# Redesigning a minibinder, one step at a time

The target is cytokinin riboside 5'-monophosphate phosphoribohydrolase; the sequence may be one domain of it.

Target sequence: MGNSSTSDGSARRRPEEQQLGPVLRRRSQVQAGSTTDQRLLDSAGPSEWVHTDPWRVLRIQSEFIEGFGTLAELPPAISVFGSARTPAGSPEYEAGVRIGGALVEAGFAVITGGGPGAMEAANKGAREANGISVGLGIELPFEQGLNQHVDLGLNFRYFFVRKTMFVKYSQGFVVLPGGLGTLDELFEALTLVQTQKITRFPIVLFGSEYWSGLVDWLKNTVIAQGKASERDLYLFHVTDDVDEAIALVTKEVGK

Starting binder, the first working design: SKEEAEKLFEELQEKLKELFEESGDGDKEEVKKEMDRVKKMFEKVVDKLPDDLYFIFKFFLKILQ

Every structure here is modelled, and every reported effect on binding rests on a computed score of the interface, not on an experiment.

## Step 1: Q to R at position 13, L to Y at position 19

Both positions lie on the binder's first helix. Q13 hydrogen-bonded to the target's Q61, and L19 sat against the target's H51 and P54. If the binder was edited this way, it was predicted to bind the target far less strongly, so the working design stayed unchanged. R13 found no steady partner, and Y19 kept P54 but lost H51. A likely reason is the lost hydrogen bond, though the two changes were not separated.

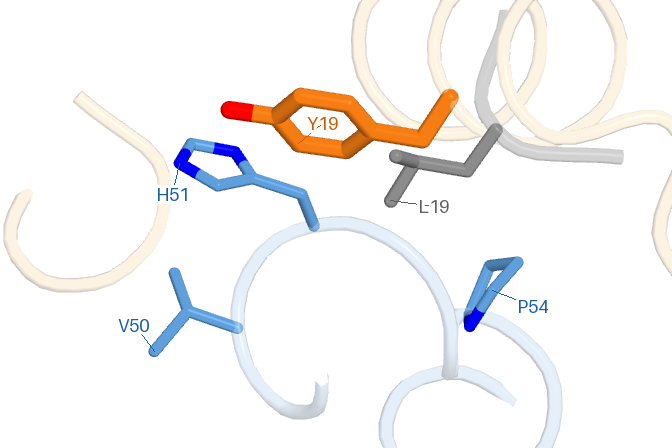
L to Y at position 19, with the old side chain in gray, the new one in orange and target residues V50, H51 and P54 in blue. Throughout, dashed lines are the polar contacts of just the one model drawn; only those that persist from model to model count as bonds in the text.

## Step 2: S to K at position 23, L to Y at position 53

S23, at the end of the first helix, rested on the target's P54. L53, on the third helix, filled a spot against the target's I65. One would have expected this variant, compared with the working design, to bind the target much more weakly, and it was dropped. The whole binder shifted in the model. K23 made only slight contact with T52 and P54, Y53 moved to F68, and the binder's D52 lost its salt bridge to the target's K168. Losing that pairing of opposite charges probably hurt, but either change could have caused the shift.

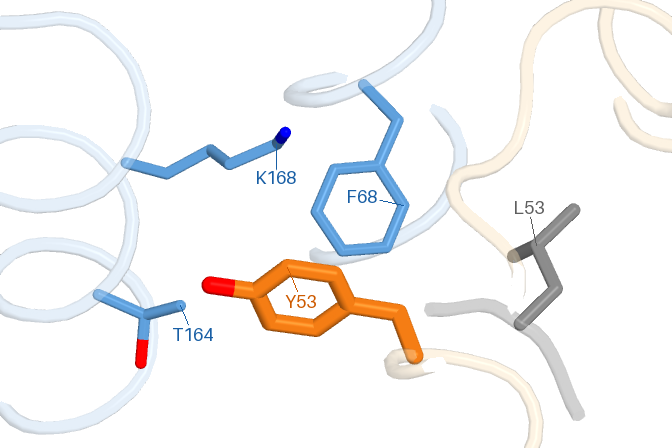
L to Y at position 53, with the old binder laid onto the new pose and target residues F68, T164 and K168 drawn.

## Step 3: F to T at position 9, D to V at position 25

F9, on the first helix, only grazed the target's Q61 and I65. D25, in the loop between the first two helices, leaned on the target's W55 with the like-charged D53 nearby. In this variant, the bond with the target was predicted to be weaker than in the working design, which therefore stood. T9 touched nothing steadily, while V25 still met W55. The pose moved, and Q13 lost its hydrogen bond to Q61. Removing a like charge evidently did not make up for the other losses, perhaps because T9 is smaller and more polar than F9.

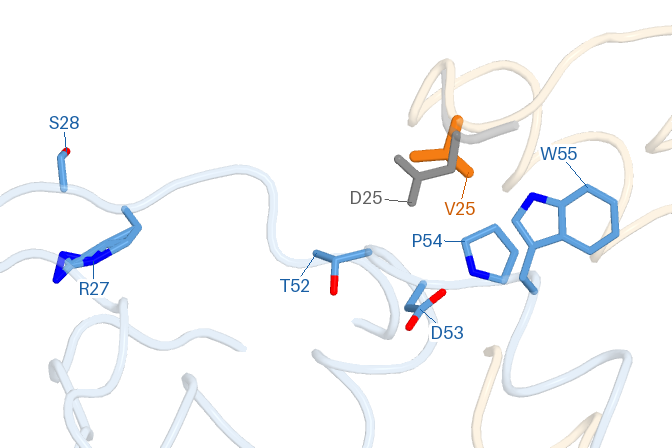
D to V at position 25, with target residues R27, S28, T52, D53, P54 and W55 drawn.

## Step 4: K to L at position 48, F to M at position 57

K48, on the second helix, formed a salt bridge with the target's E73. F57, on the third, packed against the target's Q61 and I65. The binder carrying these two changes was predicted to match the working design in binding the target, and it was not carried forward. L48 made only light contact with A72 and E73, but M57 kept both of its predecessor's neighbors, and the binder's F42 gained contact with I65. That new greasy contact may have offset the lost salt bridge.

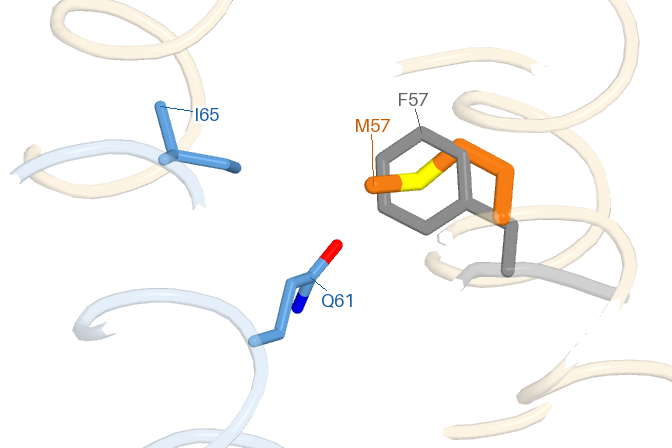
F to M at position 57, with target residues Q61 and I65 drawn.

## Step 5: D to A at position 25, F to W at position 59

D25 was still the loop residue beside W55 and near D53. F59, on the third helix, had no steady contact with the target. As for A25 and W59 together, the binder ended up with better predicted binding, and both were carried forward. A25 touched W55 only lightly, and W59 just reached the target's F160. Relief from the like charge may have helped, but V25 had offered the same relief in a variant that fared worse, so charge alone is not a full explanation. The contribution of W59 was not isolated.

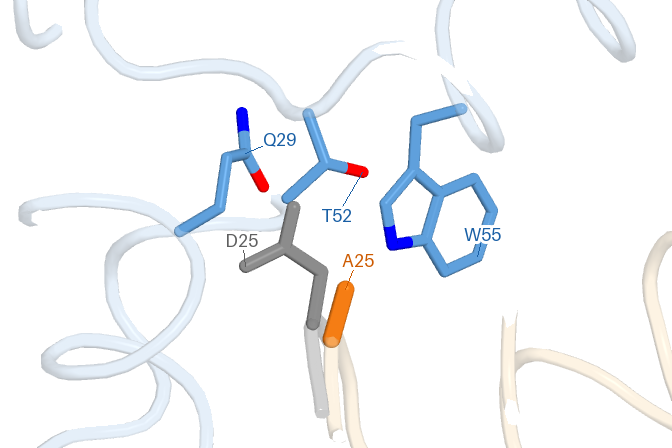
D to A at position 25, with the old binder laid onto the new pose and target residues Q29, T52 and W55 drawn.

## Step 6: L to V at position 12, M to R at position 41, F to L at position 60

L12, on the first helix, packed against Q61. M41, on the second, covered S62 and E66 of the target. F60, on the third, touched V57, I60 and Q61. If the binder was edited by these three changes, it was predicted to bind the target more strongly, and all three joined the working design. V12 and L60 had less contact than the residues they replaced. R41, however, gained a salt bridge to E66 while also resting on I65. That pairing of opposite charges is the likeliest source of the gain, though the three changes arrived together.

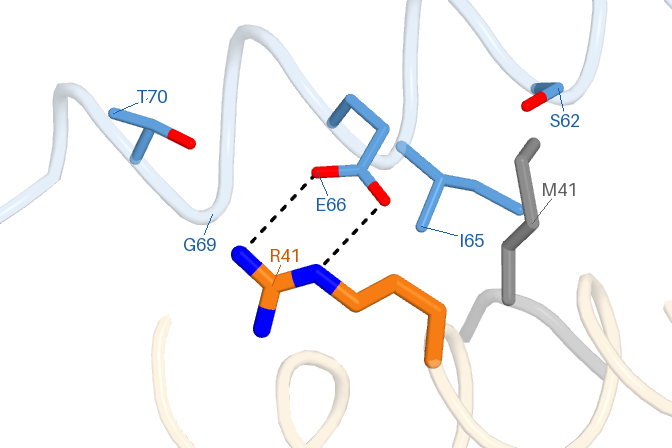
M to R at position 41, with target residues S62, I65, E66, G69 and T70 drawn.

## Step 7: R to M at position 41, L to I at position 53

This step undid the earlier change at 41, where R41 was paired with E66. It also altered L53, which now sat against I65 and F68. One would have expected this variant, compared with the working design, to bind the target more weakly, so R41 and L53 were kept. M41 still packed against S62, I65 and E66 but had no charge to offer E66, and I53 only skimmed its two neighbors. The lost salt bridge is a plausible cause, in keeping with the previous step, but the change at 53 may have contributed.

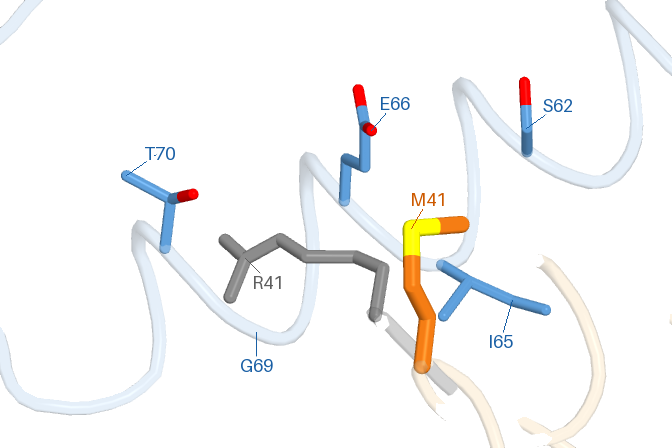
R to M at position 41, with target residues S62, I65, E66, G69 and T70 drawn.

## Step 8: V to I at position 45, F to N at position 57

V45, on the second helix, lay against the target's G69. F57 now touched only I65. In this variant, the bond with the target was predicted to be stronger than in the working design, and both changes were carried forward. I45 reached I65 as well as G69, and N57 formed a hydrogen bond to Q61. The larger greasy side chain at 45 and the polar one at 57 each gained a suitable partner, so either or both may have helped.

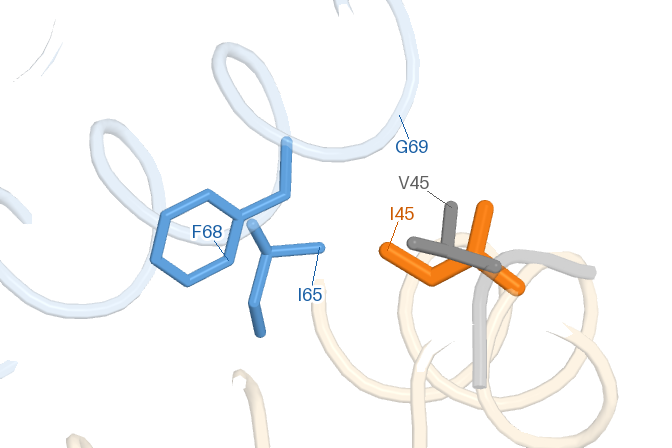
V to I at position 45, with target residues I65, F68 and G69 drawn.

## Step 9: L to Y at position 49, I to L at position 63

L49, in the loop after the second helix, nestled against the target's F68 and A72. I63, near the end of the third helix, packed on W49. The binder carrying these changes was predicted to fall far short of the working design in binding the target, and it was set aside. The model could not settle on how this variant docks, so its contacts cannot be read. Tyrosine's greater bulk and polar hydroxyl may not suit the spot that L49 filled.

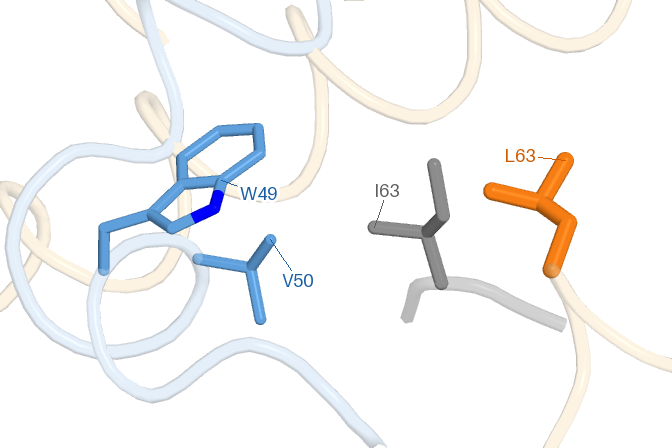
I to L at position 63, with the variant laid onto the earlier design's pose and target residues W49 and V50 drawn.

## Step 10: E to R at position 34, L to Y at position 49

E34, on the second helix, packed against the target's W55; L49 was as before. As for R34 with Y49, the binder ended up with far worse predicted binding, and the working design held. Again no reliable docked arrangement emerged, so the effect of reversing the charge at 34 cannot be told apart from that of Y49.

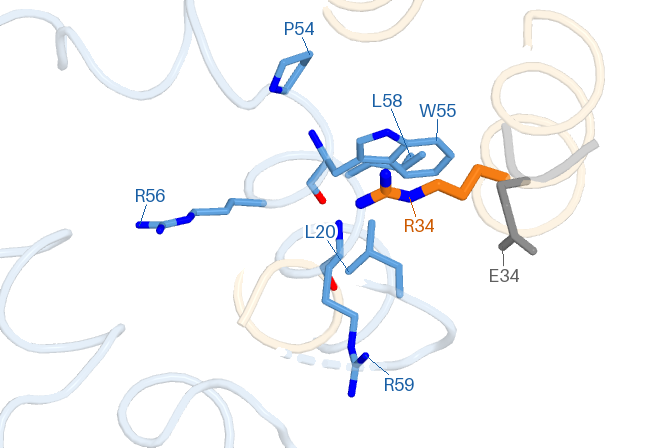
E to R at position 34, with the variant laid onto the earlier design's pose and target residues L20, P54, W55, R56, L58 and R59 drawn.

## Step 11: Q to N at position 13, L to Y at position 49

Q13 still held its hydrogen bond to Q61, and L49 its place by F68 and A72. If the binder was edited this way, it was predicted to bind the target far less strongly, and neither change was kept. The docked position was too uncertain to interpret. N13 is shorter than Q13 and might not reach Q61, but Y49 was present too.

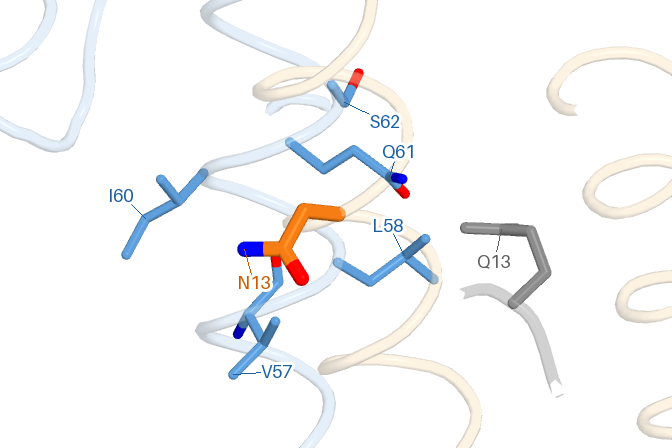
Q to N at position 13, with the variant laid onto the earlier design's pose and target residues V57, L58, I60, Q61 and S62 drawn.

## Step 12: V to I at position 38, L to Y at position 49

V38, mid-interface on the second helix, touched L58, Q61 and S62 of the target. One would have expected the variant with I38 and Y49, compared with the working design, to bind the target much more weakly; it was discarded. With no trustworthy pose, the contacts cannot show whether the slightly larger I38 mattered.

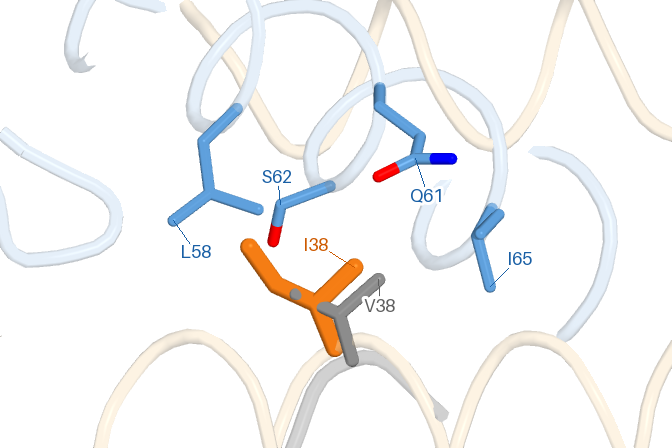
V to I at position 38, with the variant laid onto the earlier design's pose and target residues L58, Q61, S62 and I65 drawn.

## Step 13: K to R at position 33, L to Y at position 49

K33, on the second helix, had no steady contact with the target, and R33 keeps its positive charge. In this variant, the bond with the target was predicted to be far weaker than in the working design, which remained in place. The model once more failed to place the binder dependably. Since the change at 33 was mild and away from any steady contact, Y49 is the likelier culprit.

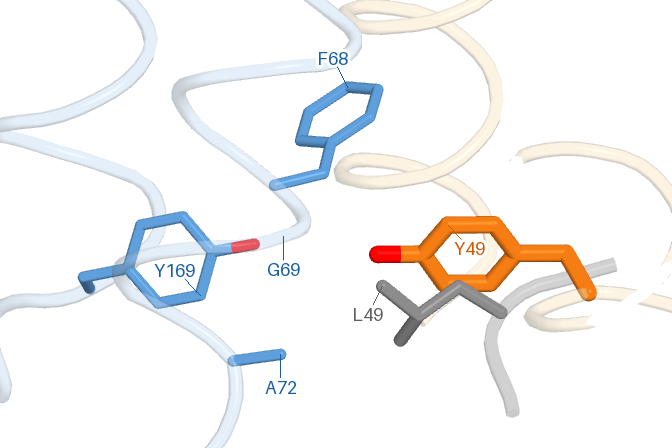
L to Y at position 49, with the variant laid onto the earlier design's pose and target residues F68, G69, A72 and Y169 drawn.

## Step 14: I to L at position 63, Q to N at position 65

I63 packed on W49, while Q65, at the binder's tail, touched nothing steadily. The binder carrying L63 and N65 was predicted to match the working design in binding the target, and it was not carried forward. L63 kept W49 and added V50; N65 remained without a partner. Leucine and isoleucine are alike in size and greasiness, which fits the small effect. It also suggests that L63 was not what spoiled its earlier pairing with Y49.

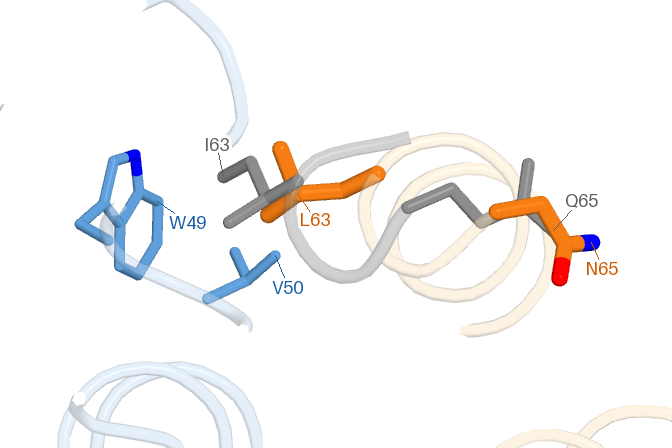
I to L at position 63, made together with Q to N at position 65, with target residues W49 and V50 drawn.

## Step 15: F to I at position 20, L to R at position 64

F20, on the first helix, packed against P54, W55 and L58 of the target. L64, near the end of the third, rested on V57. As for I20 with R64, the binder ended up with far worse predicted binding, and the working design was retained. I20 kept only P54, while R64 still touched V57. The loss of a broad aromatic side chain beside W55 is a likely reason, though the charge placed at 64 may also have hurt.

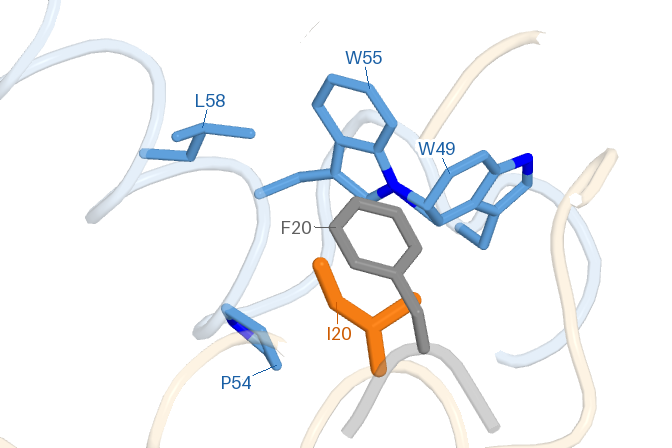
F to I at position 20, with target residues W49, P54, W55 and L58 drawn.

## The best design

The best design was the one reached with I45 and N57. It differs from the start by V12, A25, R41, I45, N57, W59 and L60, and its predicted binding is far better than the starting binder's.

Final binder: SKEEAEKLFEEVQEKLKELFEESGAGDKEEVKKEMDRVKKRFEKIVDKLPDDLYFINKWLLKILQ

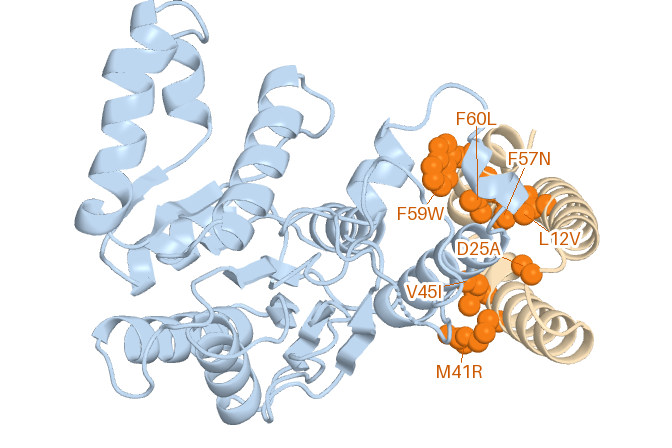
The whole final complex, with the target in pale blue, the binder in pale orange and the side chains that differ from the start as orange spheres.

## What this target wants from a binder

The predictions favor a greasy surface broken by a few well-placed polar partners. On the first helix, F20 covers P54, W55 and L58, and a smaller replacement went with a large loss. L16 and L19 add greasy contacts nearby, while Q13 supplies a hydrogen bond to Q61.

On the second helix, position 41 favors a positive charge facing E66: the design gained when R arrived and lost when it left, though other changes came along both times. Position 45 suits a greasy side chain that reaches I65. The salt bridge from K48 to E73 looks less critical, since its loss was offset in one variant.

On the third helix, N57 can bond to Q61, although M in place of the original F was also tolerated. Position 63 accepts either I or L. L53 is best left alone, as both replacements accompanied weaker predicted binding.

The clearest thing to avoid is Y at position 49. All five variants carrying it lost a dependable pose, whatever the partner, so a compact greasy residue such as L is favored beside F68 and A72. In the loop at 25, small and uncharged A was part of an improvement, but V was not, so removing the charge near D53 is no guarantee.